Designing a minibinder against ZapA

The target is the cell division protein ZapA from Spirochaetales, or possibly one domain of it. Its binding site is mostly helical, with hydrophobic side chains bordered by charged ones.

Target sequence: MGKLKIEMLGTSFTIQANEDNEYLEKLLGYYKRITDDVNKIDSIKNPLQTAILSGIMICDELYKEKQAKVAMENGEYVPVENDMDTLEIERRTQNMIDKIDKVL

The starting binder is a 90-residue minibinder with three helices: NERERVAKEAYDYLIELLSILKENAESEKHIKAYEKIKAEVKEAEKVAKSEKELLRFYRALILEANEFAISAIRNKRILEKFGGFLNANQ

In silico complex, binder last:
Amino acid sequence: MGKLKIEMLGTSFTIQANEDNEYLEKLLGYYKRITDDVNKIDSIKNPLQTAILSGIMICDELYKEKQAKVAMENGEYVPVENDMDTLEIERRTQNMIDKIDKVL
Amino acid sequence: NERERVAKEAYDYLIELLSILKENAESEKHIKAYEKIKAEVKEAEKVAKSEKELLRFYRALILEANEFAISAIRNKRILEKFGGFLNANQ
Repeated sequence: MGKLKIEMLGTSFTIQANEDNEYLEKLLGYYKRITDDVNKIDSIKNPLQTAILSGIMICDELYKEKQAKVAMENGEYVPVENDMDTLEIERRTQNMIDKIDKVL
Repeated sequence: NERERVAKEAYDYLIELLSILKENAESEKHIKAYEKIKAEVKEAEKVAKSEKELLRFYRALILEANEFAISAIRNKRILEKFGGFLNANQ
């Protein structure tokens, strides 16, 4: 039984779940990244809007993954969701950091 | 030498990250981050007393620019997908 203390968006509370602590912390980390991105939108005015839009973004991702799974099972073309640019940037950054660290 | 070669590569990559950040900056926070990091690059080149120290500055700036460039890309995608909804509620 895992416990997770959540401190974000102006609130603090603890949840308990039938999962280990490491998994719960991964879920919170993913959600926090999404809310951080949403919070940078100039037109977002309060934490409730942040939480709601963050939830819709997760639903959108899940729904598109479900649609992609059905399309693949039917032998159809699956459009690539474009998150590859950020993954490639992260990879290139880590490679550059590794190069720097070898000569420091 | 090897440090000099890596410093040139690090600088070129840092400028590329700043270009990505600039191209994708839609929010005030990202625009300010671009200007701040750009200024910090110039300051690092003036104050570094060795190539080792310059590489340490570039290392830190690359990490910062990476975070903001990625954040800017994600923020822009959110606005493209949901920007009409947000504007309609203002």

The site spans two stretches of the target. One runs from D37 to K64 and includes a loop at I41, D42 and S43; the other runs from D85 to L104. All structures and effects of substitutions here are inferred from computer predictions, not measured. Each design modifies the current lead, initially the starting binder.

Q: Is E26->D predicted to leave the target bound more firmly than the current lead does?

A: No, about as firmly. The binder's loop residue E26 only grazes target D42, and the shorter aspartate makes no lasting contact, so there seems little to lose. The lead is unchanged.

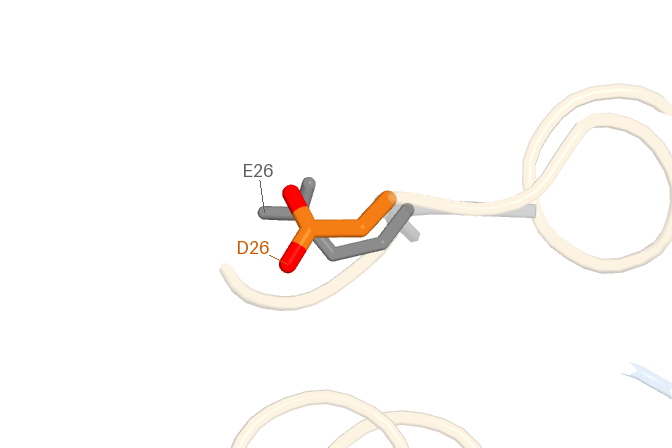
E26->D, with no target residue near enough to draw; close-ups show the old side chain in gray, the new in orange and target residues in blue. Throughout, dashed lines are the polar contacts of just the one model drawn; some don't hold up in repeat predictions, and the text doesn't count them.

Q: Does K29->Y strengthen the binder's predicted hold on the target?

A: Yes, and this design becomes the current lead. In helix 2, the binder's K29 merely brushes target N39 and K40, whereas Y29 rests against target K40. An aromatic ring plausibly suits that lysine's hydrocarbon stem better than another positive side chain does.

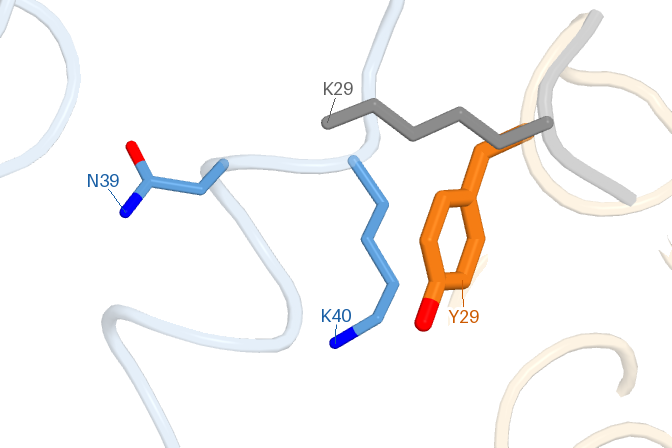
K29->Y beside target N39 and K40.

Q: Do R3->V and I70->V make the binder less effective in the model?

A: No, it is about equally effective, and neither is kept. In helix 1, V3 still touches target V103 but loses arginine's hydrogen bond to its backbone. In helix 3, V70 meets target T86, I89 and E90 as isoleucine does. Retaining these contacts appears to be enough.

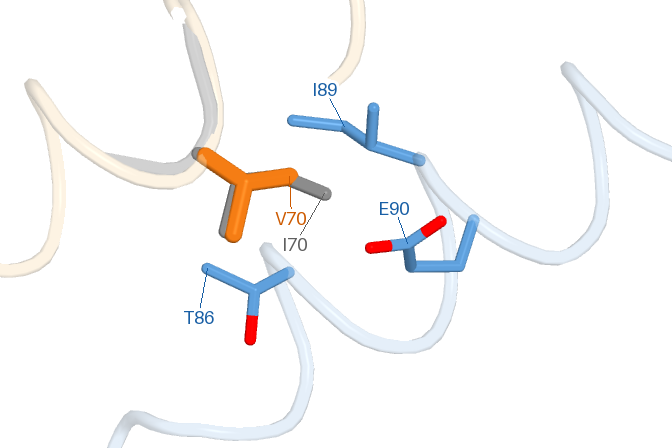
I70->V with target T86, I89 and E90.

Q: Is the variant with S27->A, E28->R and F82->Y expected to bind more tightly than the current lead?

A: No, about as tightly, so the lead stands. The binder's loop loses the hydrogen bond from S27 to the backbone of target K40. At the start of helix 2, R28 replaces a like-charge pairing with a salt bridge to target D42. In helix 3, Y82 keeps target L53 and M57 but loses I56. Gains and losses may cancel.

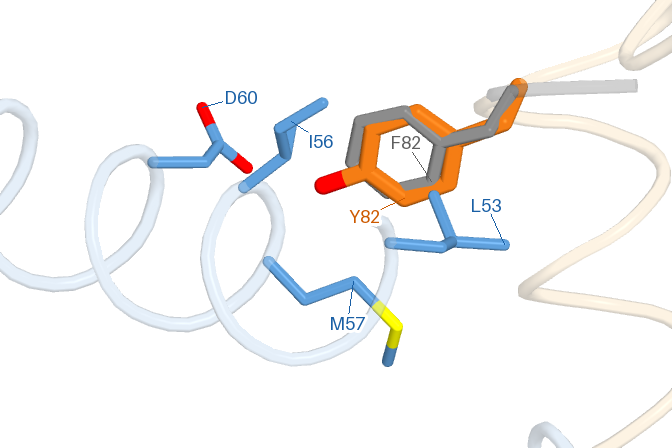
F82->Y with target L53, I56, M57 and D60.

Q: Which better describes the prediction for L55->V, I62->Y and N75->F together: a stronger binder or a weaker one?

A: A much weaker one, and it is dropped. All three lie in helix 3. V55 keeps target I100 and L104, Y62 trades target I97 for M96 and I100, and F75 turns a glancing approach into contact with target K40 and I41. Despite a new hydrogen bond to target D37, those from binder residues 27 and 28 to target K40 and D42 disappear. The added rings may shift the fit.

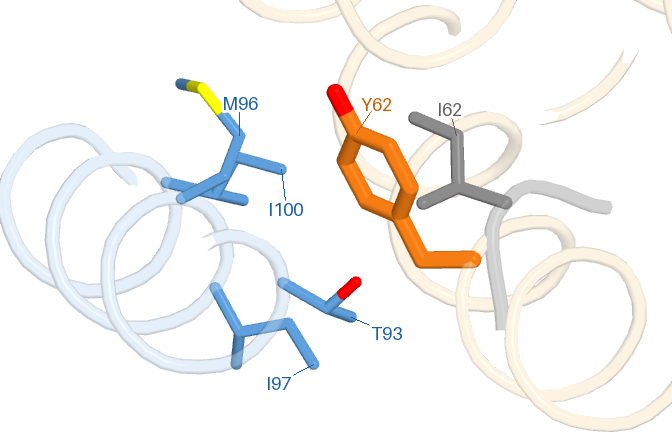
I62->Y with target T93, M96, I97 and I100.

Q: Does Y13->F leave the target more firmly bound in the model?

A: No, about as firmly, and the lead keeps tyrosine. This helix 1 ring lies against target R92, T93 and M96 either way. Removing the hydroxyl removes hydrogen bonds to target I89 and T93, which suggests that the ring matters more than those bonds.

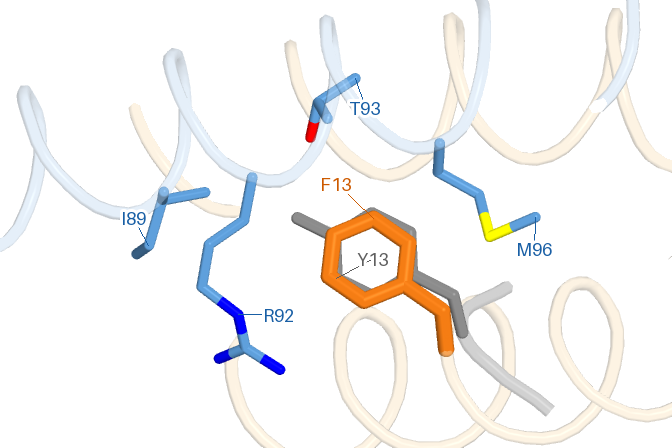
Y13->F with target I89, R92, T93 and M96.

Q: Do E28->R, I37->L and G84->L strengthen predicted binding?

A: Yes, and all three enter the current lead. R28 keeps the backbone hydrogen bond to target D42, now leans against it, and removes the like-charge pairing. Binder position 37, in helix 2, stays off the interface. In the loop after helix 3, G84 makes no contact, but L84 reaches target I41 and forms a backbone hydrogen bond to target S43. Binder L86 also meets that serine. Better coverage of the target loop is a likely reason, though the credit cannot be divided.

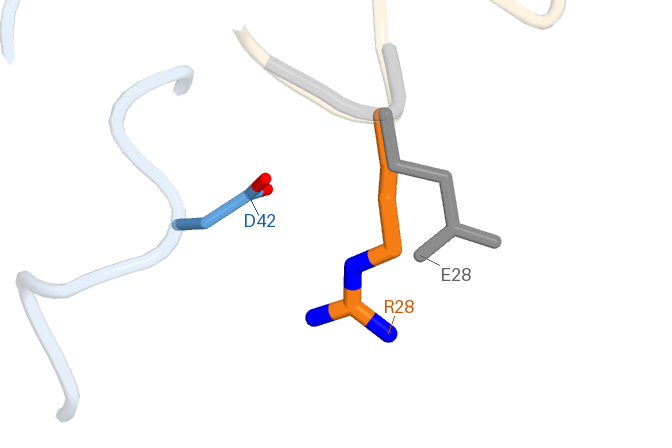
E28->R beside target D42.

Q: Are R59->S and F82->I predicted to make the binder less effective?

A: Yes, so both are discarded. In helix 3, R59 covers target I97 and I100 and forms a salt bridge with target D101; serine retains only the I100 contact. Binder I82 reaches target L53 but loses I56 and M57, and binder L84 and L86 let go of target S43. A few new contacts elsewhere apparently cannot compensate for the smaller side chains.

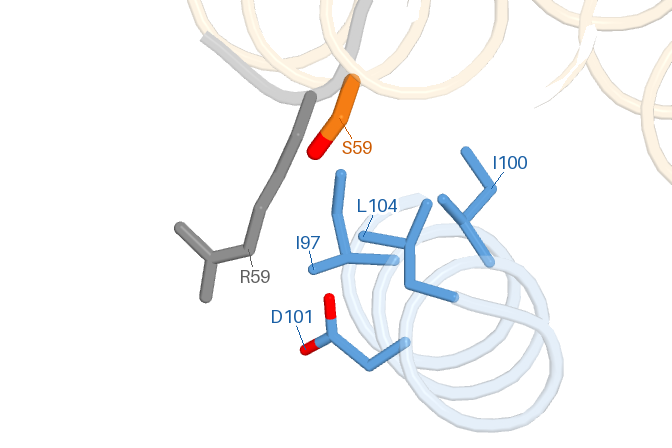
R59->S with target I97, I100, D101 and L104.

Q: Does the S71->Y variant bind more tightly than the current lead, as modelled?

A: No, less tightly, and serine stays. In helix 3, S71 only skims target K40, while tyrosine touches target D37 and K40 and hydrogen-bonds to the lysine. However, binder H30 loses target K40, and binder L84 and L86 lose target S43. The large ring probably gains its contacts by displacing others.

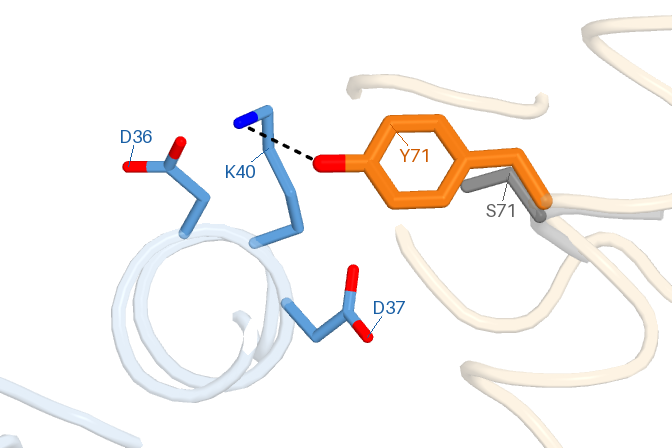
S71->Y with target D36, D37 and K40.

Q: Is the variant with R28->Y and R74->N computed to be a stronger binder or a weaker one?

A: A weaker one, and it is set aside. Y28 retains the backbone hydrogen bond to target D42 but no longer lies against it. In helix 3, R74 rests on target D37, which the shorter asparagine hardly reaches. Binder N75 gains a hydrogen bond to that residue's backbone, but contacts with target S43 vanish. Long, positive side chains may suit these aspartates better.

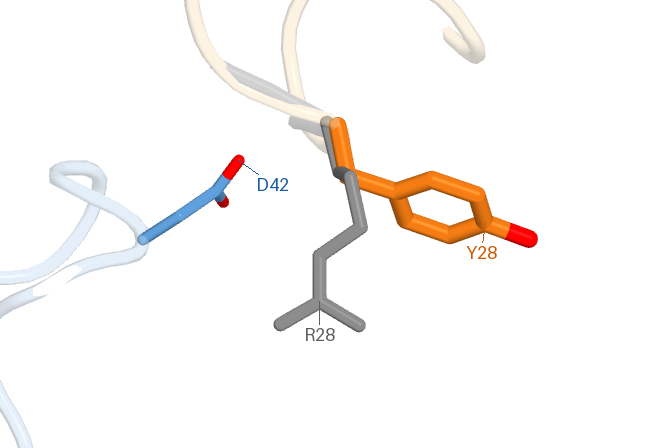
R28->Y beside target D42.

Q: Are R77->K and F82->Y predicted to leave the target bound more firmly?

A: Yes, and both join the current lead. In helix 3, K77 keeps the salt bridge to target D85 but gives up the one to target D83. Y82 holds target L53 and M57 without I56, and binder L86 leaves target S43. These changes are all losses, so the contacts do not explain the improvement.

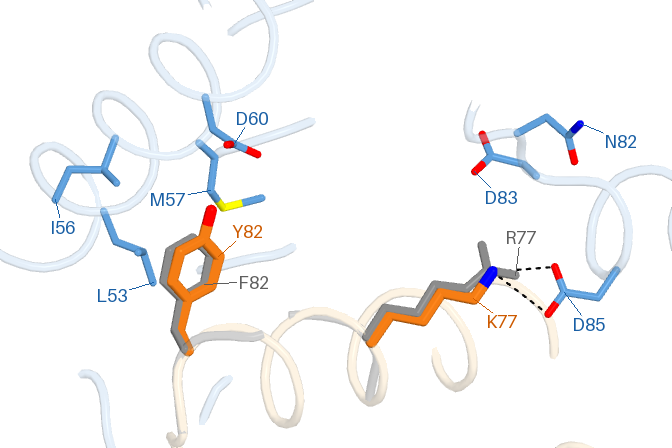
F82->Y and R77->K with target L53, I56, M57, D60, N82, D83 and D85.

Q: Do S27->Y and K52->V strengthen the modelled hold on the target?

A: No, it becomes far weaker, and neither is kept. Y27 replaces serine's hydrogen bond to the backbone of target K40 with contacts to target I41 and D42. Meanwhile binder I78, L79 and L84 all lose target I41, suggesting that the ring crowds them out. In helix 3, V52 also nearly loses lysine's contact with target L104.

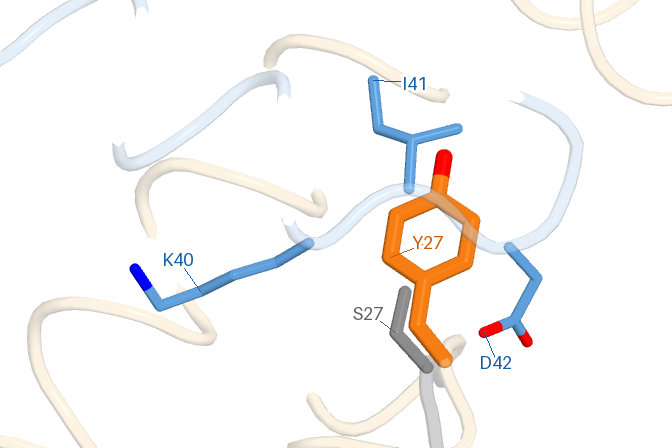
S27->Y with target K40, I41 and D42.

Q: Do Y13->F, E26->K and N66->A lower the binder's predicted effectiveness?

A: No, it is about equally effective, and the lead stands. F13 keeps the ring contacts without the hydrogen bonds, and K26 is as peripheral to target D42 as glutamate is. In helix 3, A66 still touches target T93 but cannot hydrogen-bond to it as asparagine does. Polar bonds to this threonine appear dispensable.

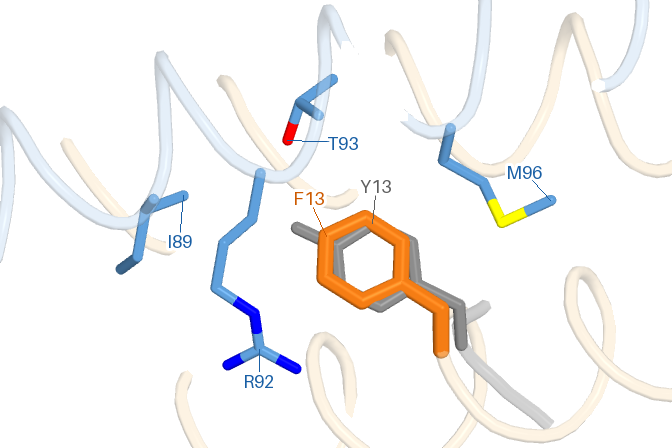
Y13->F with target I89, R92, T93 and M96.

Q: Is the variant with Y13->F, N66->L and L84->M expected to bind more tightly?

A: No, less tightly, and it is dropped. F13 again loses only its hydrogen bonds. L66 gives up its hydrogen bond to target T93 and spreads onto target I89 and E90, while binder I70 loses target I89. M84 loses leucine's hold on target I41 and S43. Since Y13->F alone is neutral, the other two substitutions are likelier causes.

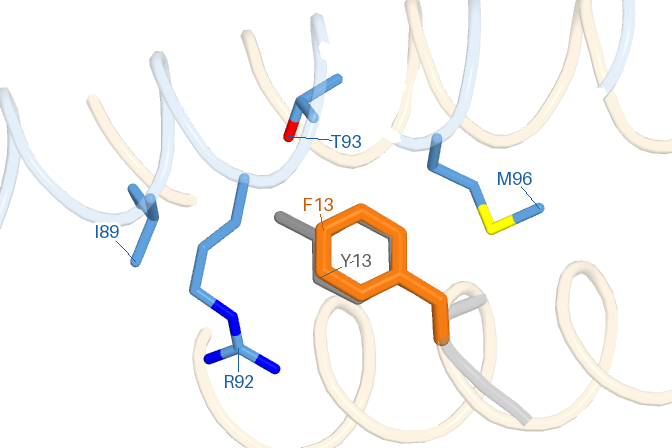
Y13->F beside target I89, R92, T93 and M96.

Q: Does the prediction make L84->T a stronger binder or a weaker one?

A: A weaker one, so leucine stays. Threonine loses both the contact with target I41 and the backbone hydrogen bond to target S43, and binder R74 ends up near the like charge of target R33. This lone substitution supports a role for leucine, whose larger hydrophobic side chain probably anchors the binder's loop.

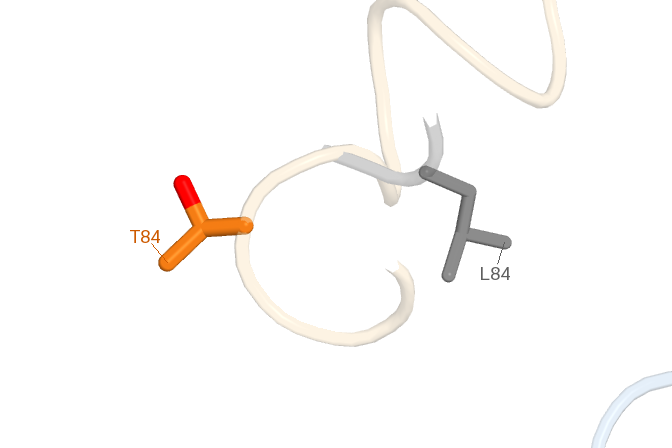
L84->T, with the old binder laid onto the new pose and no target residue near enough to draw.

Q: Do Y13->F and K38->L leave the target more firmly bound in the model?

A: No, far less firmly, and both are discarded. F13 keeps its ring contacts without the hydrogen bonds, and binder position 38, in helix 2, touches the target in neither form. Yet helix 1 contacts shift: binder E16 loses its salt bridge to target R92, binder I20 loses target I89, and binder A10 moves from target I100 to M96. K38->L may act indirectly, alone or with F13, but the contacts do not show how.

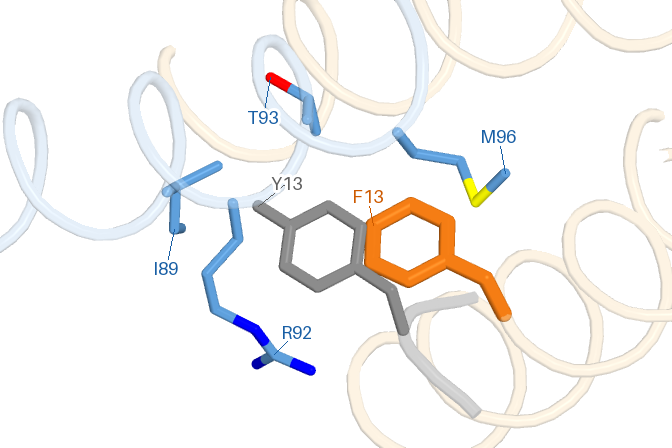
Y13->F among target I89, R92, T93 and M96.

Q: Are L79->Y and L84->Q predicted to strengthen binding?

A: No, it weakens, and the leucines stay. Binder L79, in helix 3, and L84 both touch target I41, while neither replacement makes a lasting contact. The hydrogen bond to target S43 goes too. More polar side chains seem poor partners for this isoleucine.

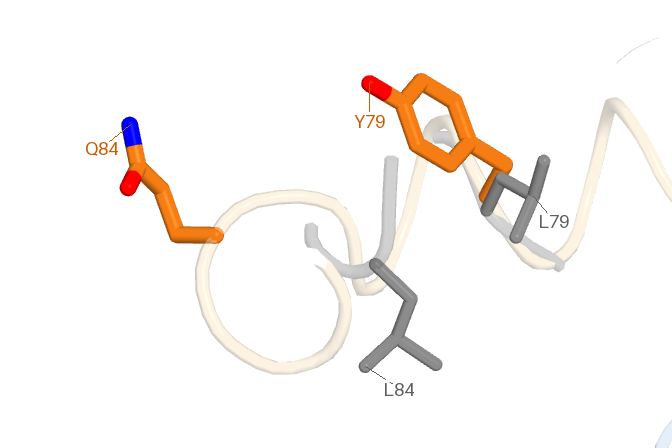
L84->Q and L79->Y, with the old binder laid onto the new pose and no target residue near enough to draw.

Q: Do K77->R and F85->P make the binder less effective, as computed?

A: No, it is about equally effective, and the lead is unchanged. R77 regains the salt bridge to target D83 alongside D85. In the binder's loop, P85 touches target S43, which phenylalanine does not, but binder L84 loses its hydrogen bond there. The exchanges may balance.

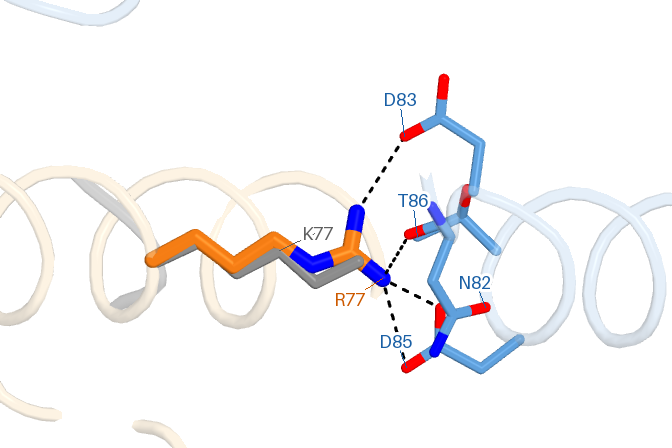
K77->R with target N82, D83, D85 and T86.

Q: Is the variant with I73->V, I78->S and K81->Q predicted to bind more tightly?

A: No, far less tightly, and it is dropped. All three sit in helix 3. V73 keeps target T86, but S78 loses target I41 and scarcely reaches M57. Q81 loses the salt bridge to target D60, along with an unfavorable approach to target K64. Binder S27, Y29 and H30 also release target K40. Losing hydrophobic and charged anchors together may loosen this whole region.

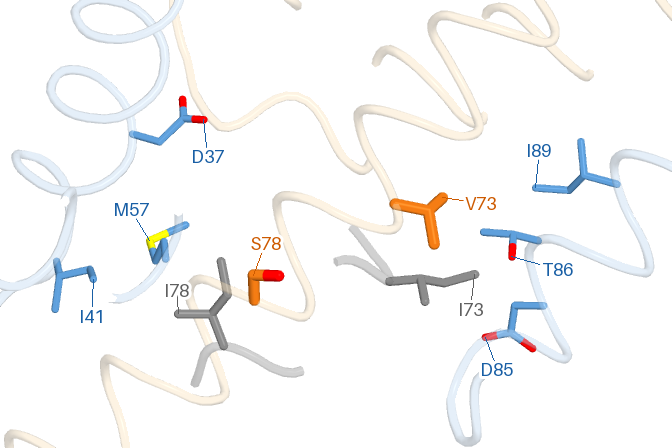
I73->V and I78->S with target D37, I41, M57, D85, T86 and I89.

The best design overall carries E28->R, K29->Y, I37->L, R77->K, F82->Y and G84->L. It is predicted to bind far better than the starting binder, with a confidently modelled interface.

Final sequence: NERERVAKEAYDYLIELLSILKENAESRYHIKAYEKLKAEVKEAEKVAKSEKELLRFYRALILEANEFAISAIRNKKILEKYGLFLNANQ

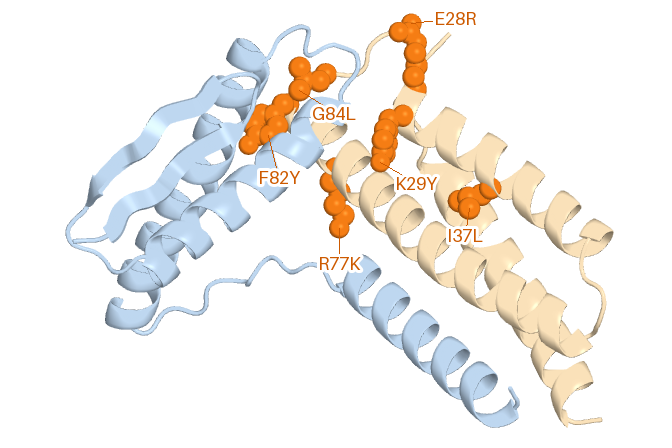
The final complex, with the target pale blue, the binder pale orange and side chains that differ from the start as orange spheres.

The predictions favor a binder that surrounds target K40, I41, D42 and S43. That means tyrosine at binder position 29 against the lysine, and aliphatic side chains at 78, 79 and especially 84 around the isoleucine. An aromatic ring at binder position 82 suits target L53 and M57. Along the target's last helix, binder V6, Y13, L55, R59 and I70 cover a largely hydrophobic strip, where the hydrogen bonds from binder positions 3, 13 and 66 appear optional.

They also favor positive side chains at binder positions 28, 59, 74, 77 and 81, facing target D42, D101, D37, D85 and D60 respectively, though none is tested alone. They disfavor tyrosine at binder position 71 and, in combination with other substitutions, added rings at 27, 62 and 75, small polar residues at 59 and 78, and leucine at 38. A new contact is best avoided if it costs the existing ones around the target's loop.